Interviewer: The target is an IraD/Gp25-like domain-containing protein from Pseudomonadota, possibly just one domain of it.

Target sequence: MDRFTGRRLTGLDHVKQSVADILTTPLGTRLERRTYGSLLPSLIDQPDNAHTRLRTYAAIASALMKWEPRLRVTRVGISNGALPGQATVHLQGEYLGQAVNLSAALQLRGAA

Starting nanobody, numbered sequentially along the chain: QVQLVESGGGLVQPGGSLRLSCAASGFTFSKYDMNWYRQVPGQGLEWVTSISTGGRTDYADSVKGRFTVSRDNPKSTVSLQMNSLKPEDTGVYYCMAMRDGPFAEFHWGQGTQVTVSS

Predicted complex (target, then binder):
């Protein structure tokens, strides 16, 4: 349930919210879950080259495999957001046995 | 149907060696970067090593000098030679195929258990 509006969230809306939280949470920042999150925040400022791109996609894939098992992701794209430190992650995969496409807008650095 | 099957895991004493293999089918193996990850008990998935389509390798600091990744494109296999094994290396080892592009495509294997214990 969305705690600000009282609207009931769908299962896929919960997954979208979870994806954004996982990918924007730096590893080691949760007191009770030090392995929760991803390396994506630490990778977004690296030079854009084949090596960095590979590590970025791998960071996304591994974090979601661990922390969002309801979504079986097979394809990932990433595009720049409107502001510095923003990105959109594009995911293709399966949710409850059905093919899905979903996008998550991410703030990977503090808005400055 | 895409399939990745890891093998070669087992129980080994500290200081011992194991060789893991990952057999791939259902895709053009030579077009995919290959990766090894491990899930350590009580921790998340940890990247171990990668080998690119061109054969370039990279390793996590914790395994450099002890582990060697290789690929055999004609046989559609990637291998991980693990030497000087430590108890900290205990975990489930997964291979992962990834194809770079505007939309990265990736596939996971089901894993093979490695246990390093006296």
């Amino acid at each position: 349930m969305d705690r600000f509006t009282g609207r009931r969230l769908t299962g896929l809306d919960h997954v979208k919210q979870s994806v954004a939280d996982i990918l924007t949470t730096p590893l080691g920042t949760r007191l009770e879950r030090r392995t929760y999150g991803s390396l994506l925040p630490s990778l977004i400022d690296q030079p854009d080259n084949a090596h960095t791109r590979l590590r970025t996609y791998a960071a996304i894939a591994s974090a979601l495999m661990k922390w969002e098992p309801r979504l079986r992701v097979t394809r990932v794209g990433i595009s720049n957001g409107a502001l510095p430190g923003q990105a959109t992650v594009h995911l293709q995969g399966e949710y409850l046995g059905q093919a899905v496409n979903l996008s998550a807008a991410l703030q990977l650095r503090g808005a400055a | 149907q895409v399939q990745l099957v890891e093998s070669g895991g087992g129980l080994v004493q500290p200081g011992g060696s194991l060789r893991l293999s990952c057999a791939a089918s259902g895709f053009t193996f030579s077009k995919y970067d290959m990766n090894w990850y491990r899930q350590v008990p009580g921790q998340g998935l940890e990247w171990v090593t990668s080998i690119s389509t061109g054969g370039r390798t990279d390793y996590a600091d914790s395994v450099k000098g002890r582990f060697t990744v290789s690929r055999d494109n004609p046989k559609s296999t990637v291998s991980l030679q693990m030497n000087s094994l430590k108890p900290e290396d205990t975990g489930v080892y997964y291979c992962m195929a990834m194809r770079d592009g505007p939309f990265a495509e990736f596939h996971w294997g089901q894993g093979t258990q490695v246990t390093v214990s006296s």

Designer: All structures and binding effects here are predicted from computer models of the interface, not measured.

Interviewer: Would F103L/F106I, in the binder's CDR3, help or hurt the predicted interaction?

Designer: Help. Position 103 trades the target's G77 and H90 for R75 and Q92, keeping V76. I106 loses the phenylalanine's contacts with target V73 and R75, but retains A61, V76 and the backbone hydrogen bond to T74. Smaller aliphatic side chains may fit this strand better than rings, though neither substitution can take sole credit. This mutant becomes the parent.

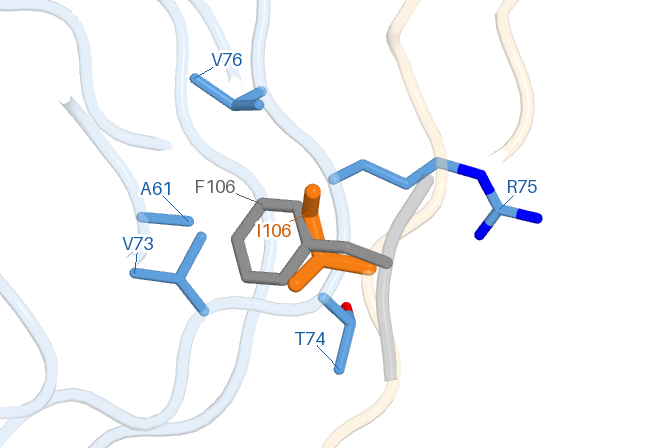
F106I beside target A61 and V73 to V76, with the old side chain gray, the new one orange and the target blue. Here and below, any dashes link polar atoms that lie close in one sampled model; the description keeps to bonds found in a majority of the models.

Interviewer: True or false: A104M/I106Q would cost the binder some predicted binding.

Designer: True, a great deal, and no reliable pose emerges. In the parent, A104 lies against target Y57 and hydrogen-bonds to V76 through its backbone. Methionine may crowd that spot, while glutamine brings a polar group to a hydrophobic patch.

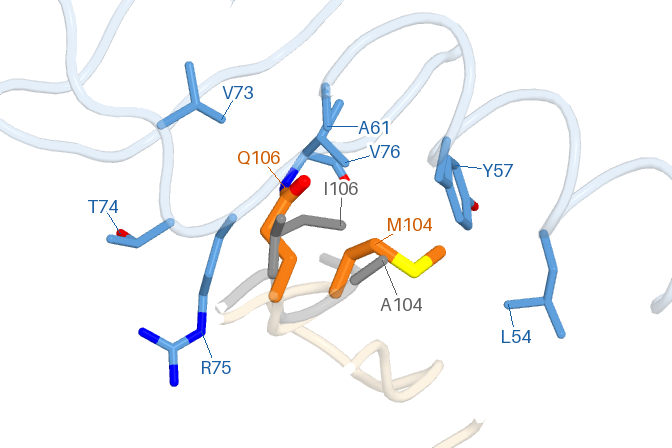
A104M/I106Q overlaid on the parent's pose, near target Y57, A61 and V76.

Interviewer: Does A104L/I106Y outperform the parent in modelled binding?

Designer: No, it underperforms badly, with no dependable placement. Both side chains grow where the binder's backbone pairs with target T74 and V76, so their bulk could push the strands apart. I can't tell which matters more.

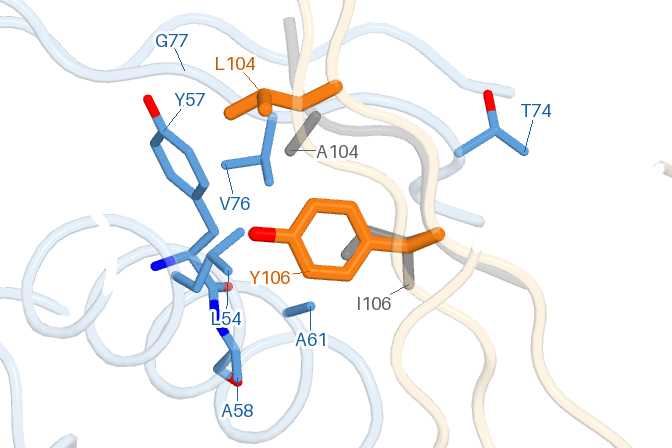
A104L/I106Y superimposed on the parent's pose, beside target Y57, A61, T74 and V76.

Interviewer: Would E105I/I106W be expected to bind weaker than the parent, or stronger?

Designer: Much weaker, most likely, and its pose is uncertain. Isoleucine cannot make E105's salt bridge to target R75, and tryptophan may be too large for the space by target A61 and V76.

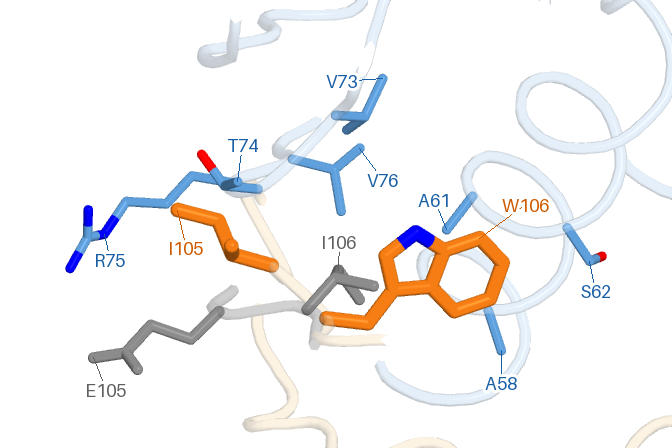
E105I/I106W laid over the parent's pose, with target A61, R75 and V76.

Interviewer: Would L103Q/I106T help or hurt?

Designer: Hurt, severely, in the prediction, which finds no convincing arrangement. Threonine keeps isoleucine's branching, but both substitutions add polar groups where the parent has hydrocarbon against target V76. Burying those groups may be costly.

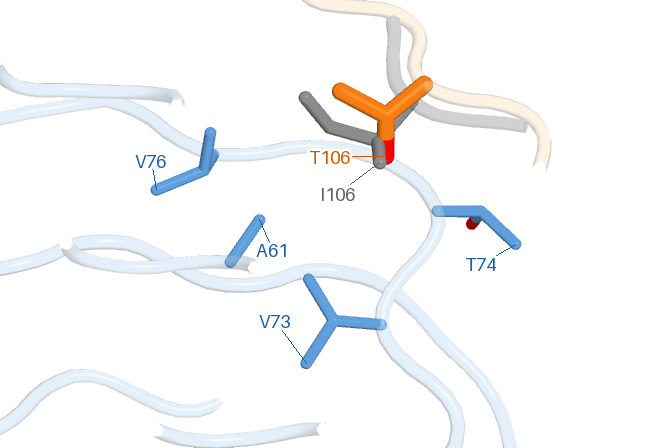
I106T placed on the parent's pose, near target A61, V73, T74 and V76.

Interviewer: True or false: M98L, also in CDR3, would cost some modelled binding.

Designer: False; predicted binding is retained at about the same level. M98 rests on L54, Y57 and A58 of a target helix. Leucine gives up A58 but keeps the others, apparently an adequate hydrophobic replacement. The parent keeps methionine.

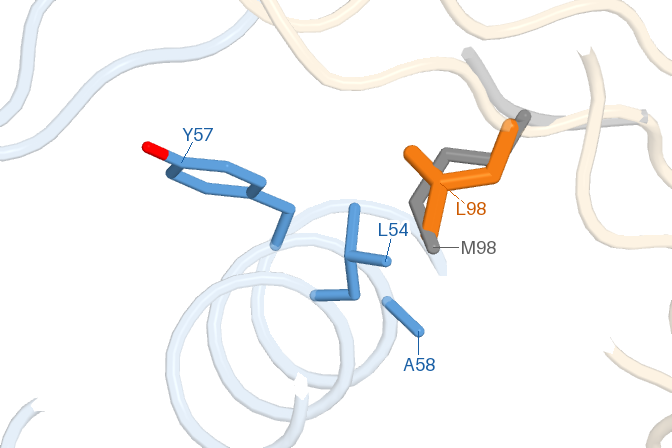
M98L against target L54, Y57 and A58.

Interviewer: Does L103F/I106L outperform the parent?

Designer: No, it is predicted to fall far short, without a trustworthy pose. Phenylalanine at 103 did reach target V76, G77 and H90 in the starting design, so the ring can fit. The trouble may be leucine at 106, or the combination.

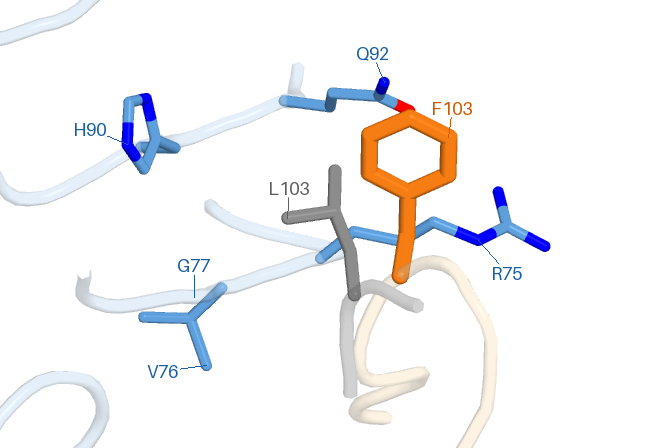
L103F overlaid on the parent's pose, by target R75, V76, G77, H90 and Q92.

Interviewer: Would L103D alone bind weaker or stronger in the model?

Designer: Far weaker, most likely, with no settled binding position. An acid near target R75 sounds attractive, but L103 lies against V76 and Q92 as well as that arginine. Aspartate probably sacrifices this packing and is costly to strip of water.

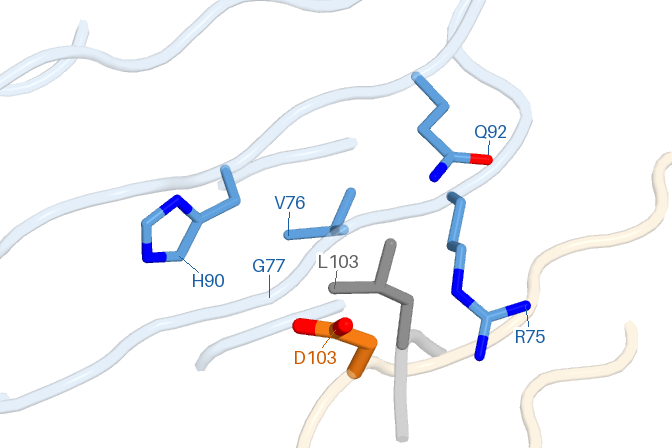
L103D beside target R75, V76 and Q92.

Interviewer: Would L103V/E105D help or hurt?

Designer: Hurt, by a large predicted margin, and the pose becomes unreliable. Each substitution keeps the chemistry but shortens the side chain. Valine may not reach target Q92, and aspartate may meet R75 poorly; either could be responsible.

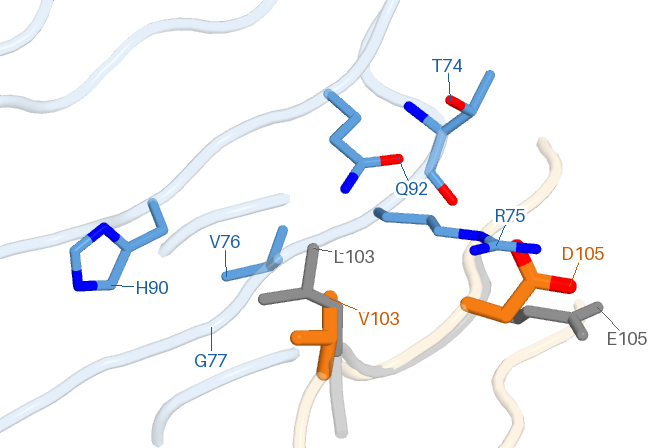
L103V/E105D near target R75, V76 and Q92.

Interviewer: True or false: I106L on its own would cost some binding.

Designer: True, the model has it losing binding. Yet L106 still touches target A61 and V76 and keeps the backbone bond to T74, so the contacts don't explain the loss. Isoleucine branches next to the backbone, which generally favors strand geometry and may matter here.

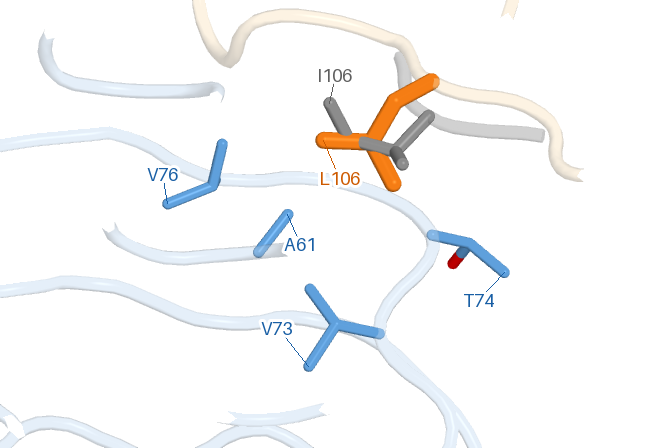
I106L with target A61, V73, T74 and V76.

Interviewer: Does L103I/I106L outperform the parent?

Designer: No, it underperforms heavily in the prediction and cannot be placed with confidence. The drop exceeds that of I106L alone, suggesting that isoleucine at 103 adds harm, at least in this pairing. Its shape may suit target R75, V76 and Q92 less well than leucine's.

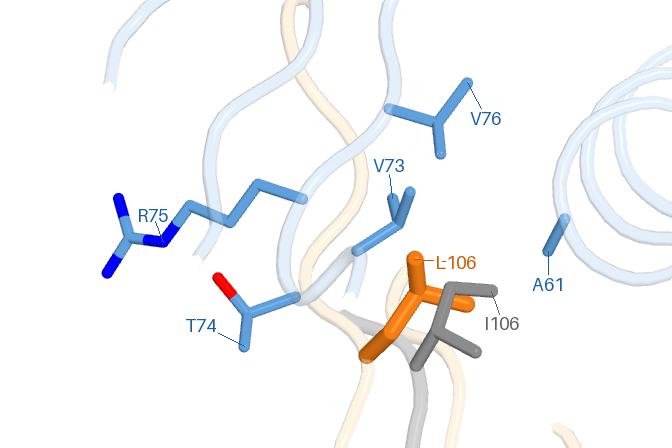
I106L alongside target A61 and V73 to V76.

Interviewer: Would D33S/D100S, spanning CDR1 and CDR3, bind weaker or stronger?

Designer: Probably neither; the predictions are roughly equal. Position 33 only grazes target L54 either way. S100 loses the aspartate's salt bridge to target R53 and its contact with L54, so those seem dispensable here. The parent is unchanged.

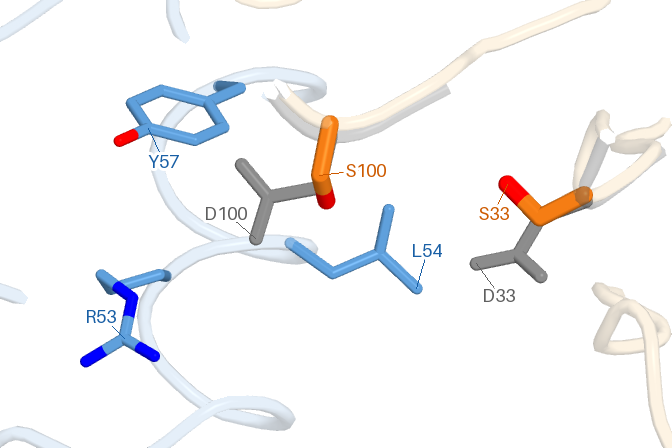
D33S/D100S near target R53, L54 and Y57.

Interviewer: Would E105K/I106L help or hurt?

Designer: Hurt, greatly, according to the model, which offers no credible pose. I106L is already unfavorable, and lysine replaces the acidic partner of target R75 with a like charge. Repulsion plausibly deepens the loss.

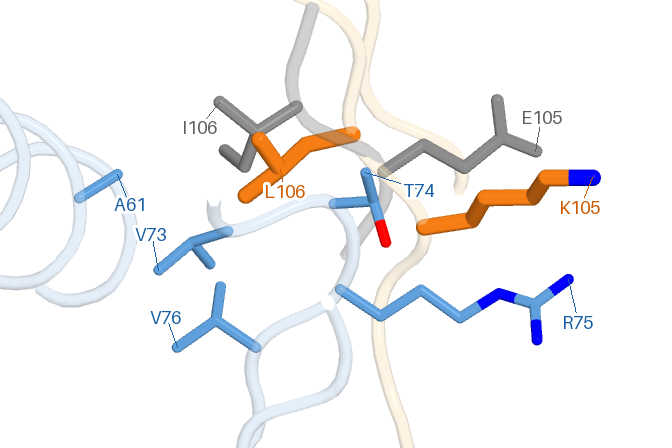
E105K/I106L beside target A61, T74, R75 and V76.

Interviewer: True or false: I106N would cost the binder some binding.

Designer: True, much of the predicted binding goes, along with any clear pose. Asparagine is near isoleucine in size but polar, and a poor strand former. This lone substitution suggests that the patch at target A61 and V76 needs a hydrophobic partner.

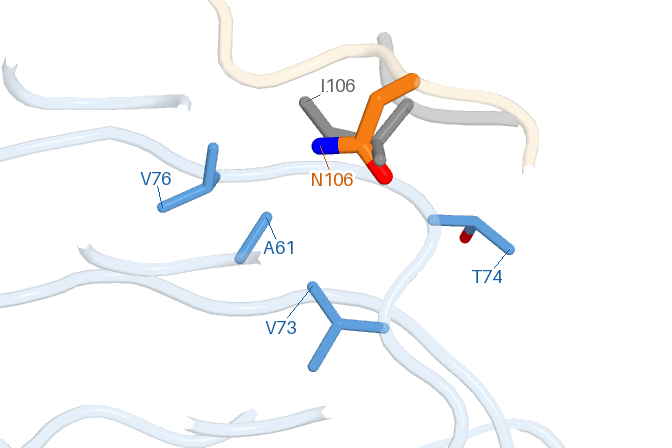
I106N superimposed on the parent's pose, near target A61, V73, T74 and V76.

Interviewer: Does I106V outperform the parent?

Designer: No, they perform alike in the prediction. Valine lets go of target V76 but keeps A61 and the backbone bond to T74. Since leucine keeps V76 and fares worse, a nonpolar side chain branched near the backbone seems more important than reach. Isoleucine stays.

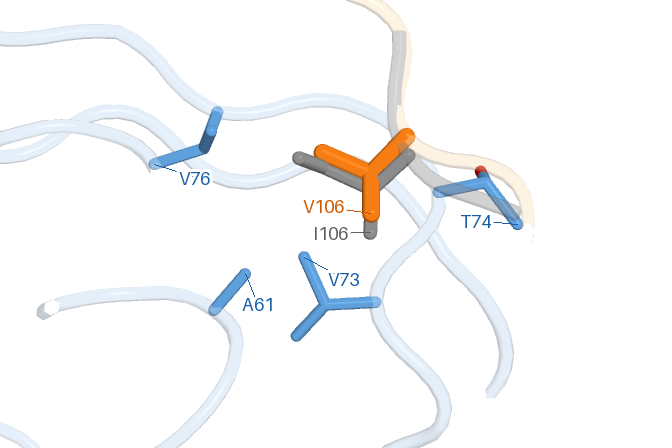
I106V next to target A61, V73, T74 and V76.

Interviewer: Would E105Q bind weaker than the parent, or stronger?

Designer: Far weaker, the model suggests, with no well-defined pose. Glutamine has nearly glutamate's shape but no charge, making this the cleanest evidence that the salt bridge to target R75 matters.

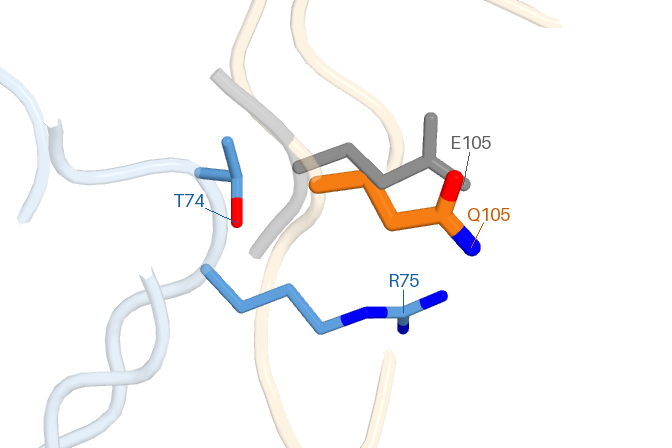
E105Q by target T74 and R75.

Interviewer: Would D33E/T57L, in CDR1 and CDR2, help or hurt?

Designer: Help, by prediction. Where D33 only brushes target L54, the longer E33 forms a salt bridge with target R55. The binder's I106 also gains packing against target T74. Binder position 57 makes no consistent contact before or after, so the bridge is the likelier explanation, though it isn't tested separately. Both substitutions enter the parent.

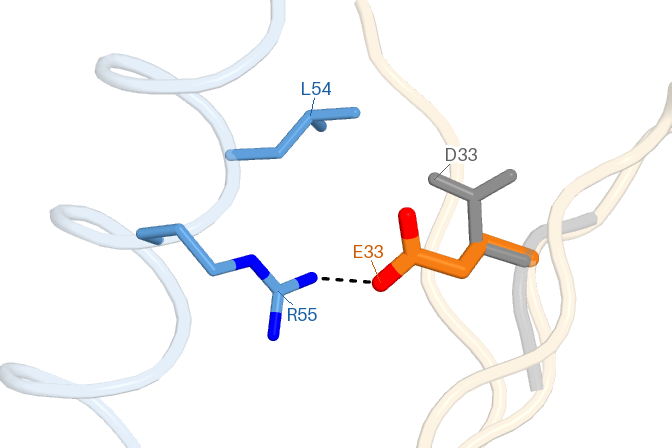
D33E near target L54 and R55.

Interviewer: True or false: E33T/L103W would cost this parent some binding.

Designer: True, predicted binding falls. T33 loses the bridge to target R55 and merely skims L54, and the binder's framework Q39 leaves target K66. W103 keeps target R75, V76 and Q92 and adds H90 and L91, but that wider coverage yields no net gain. I can't say whether tryptophan itself is harmful.

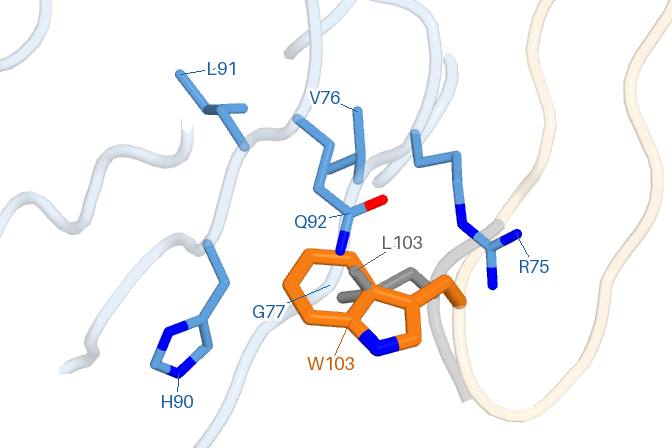
L103W against target R75, V76, H90, L91 and Q92.

Interviewer: Does M98L outperform the current parent, with its E33 and L57?

Designer: Yes, it outperforms in the prediction and is carried forward. L98 keeps target L54 while losing Y57 and A58, so the contacts don't account for the gain. The same substitution was neutral earlier, which suggests its effect depends on the rest of the binder.

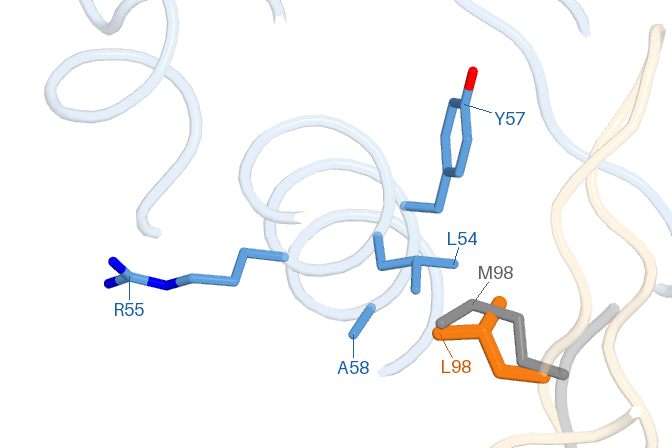
M98L beside target L54, R55, Y57 and A58.

Interviewer: Which design comes out best overall?

Designer: That last mutant, D33E/T57L/M98L/F103L/F106I relative to the start. It is predicted to bind far better than the starting nanobody, with moderate confidence in its interface.

Final sequence: QVQLVESGGGLVQPGGSLRLSCAASGFTFSKYEMNWYRQVPGQGLEWVTSISTGGRLDYADSVKGRFTVSRDNPKSTVSLQMNSLKPEDTGVYYCMALRDGPLAEIHWGQGTQVTVSS

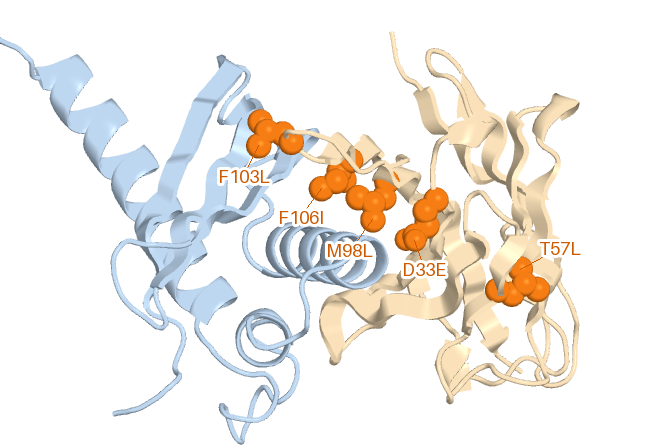
The final complex, with the target pale blue, the binder pale orange and side chains that differ from the start as orange spheres.

Interviewer: What does this target want from a binder?

Designer: The predictions favor a CDR3 that pairs with the target's strand, through backbone bonds from binder A104 to V76 and from binder I106 to T74. Along that stretch they favor leucine at 103, glutamate at 105 facing target R75, and isoleucine or valine at 106 against target A61. Alanine is the safest choice at 104, although larger residues appear only alongside changes at 106.

The target's helical surface takes mostly hydrophobic partners: binder L98 on L54, M96 on A58, and framework Y37, L45, Y94 and W108 across A61, S62 and M65. Of these binder positions, only 98 is varied. Glutamate at binder 33 may help, though its bridge to target R55 isn't among the final design's main contacts, and binder D100's bridge to target R53 looks optional.

The models argue against losing the negative charge at 105, putting polar residues at 103 or 106, and using leucine at 106. Bulky residues at 104 and 106 also look risky, and touching more of the target does not by itself improve predicted binding.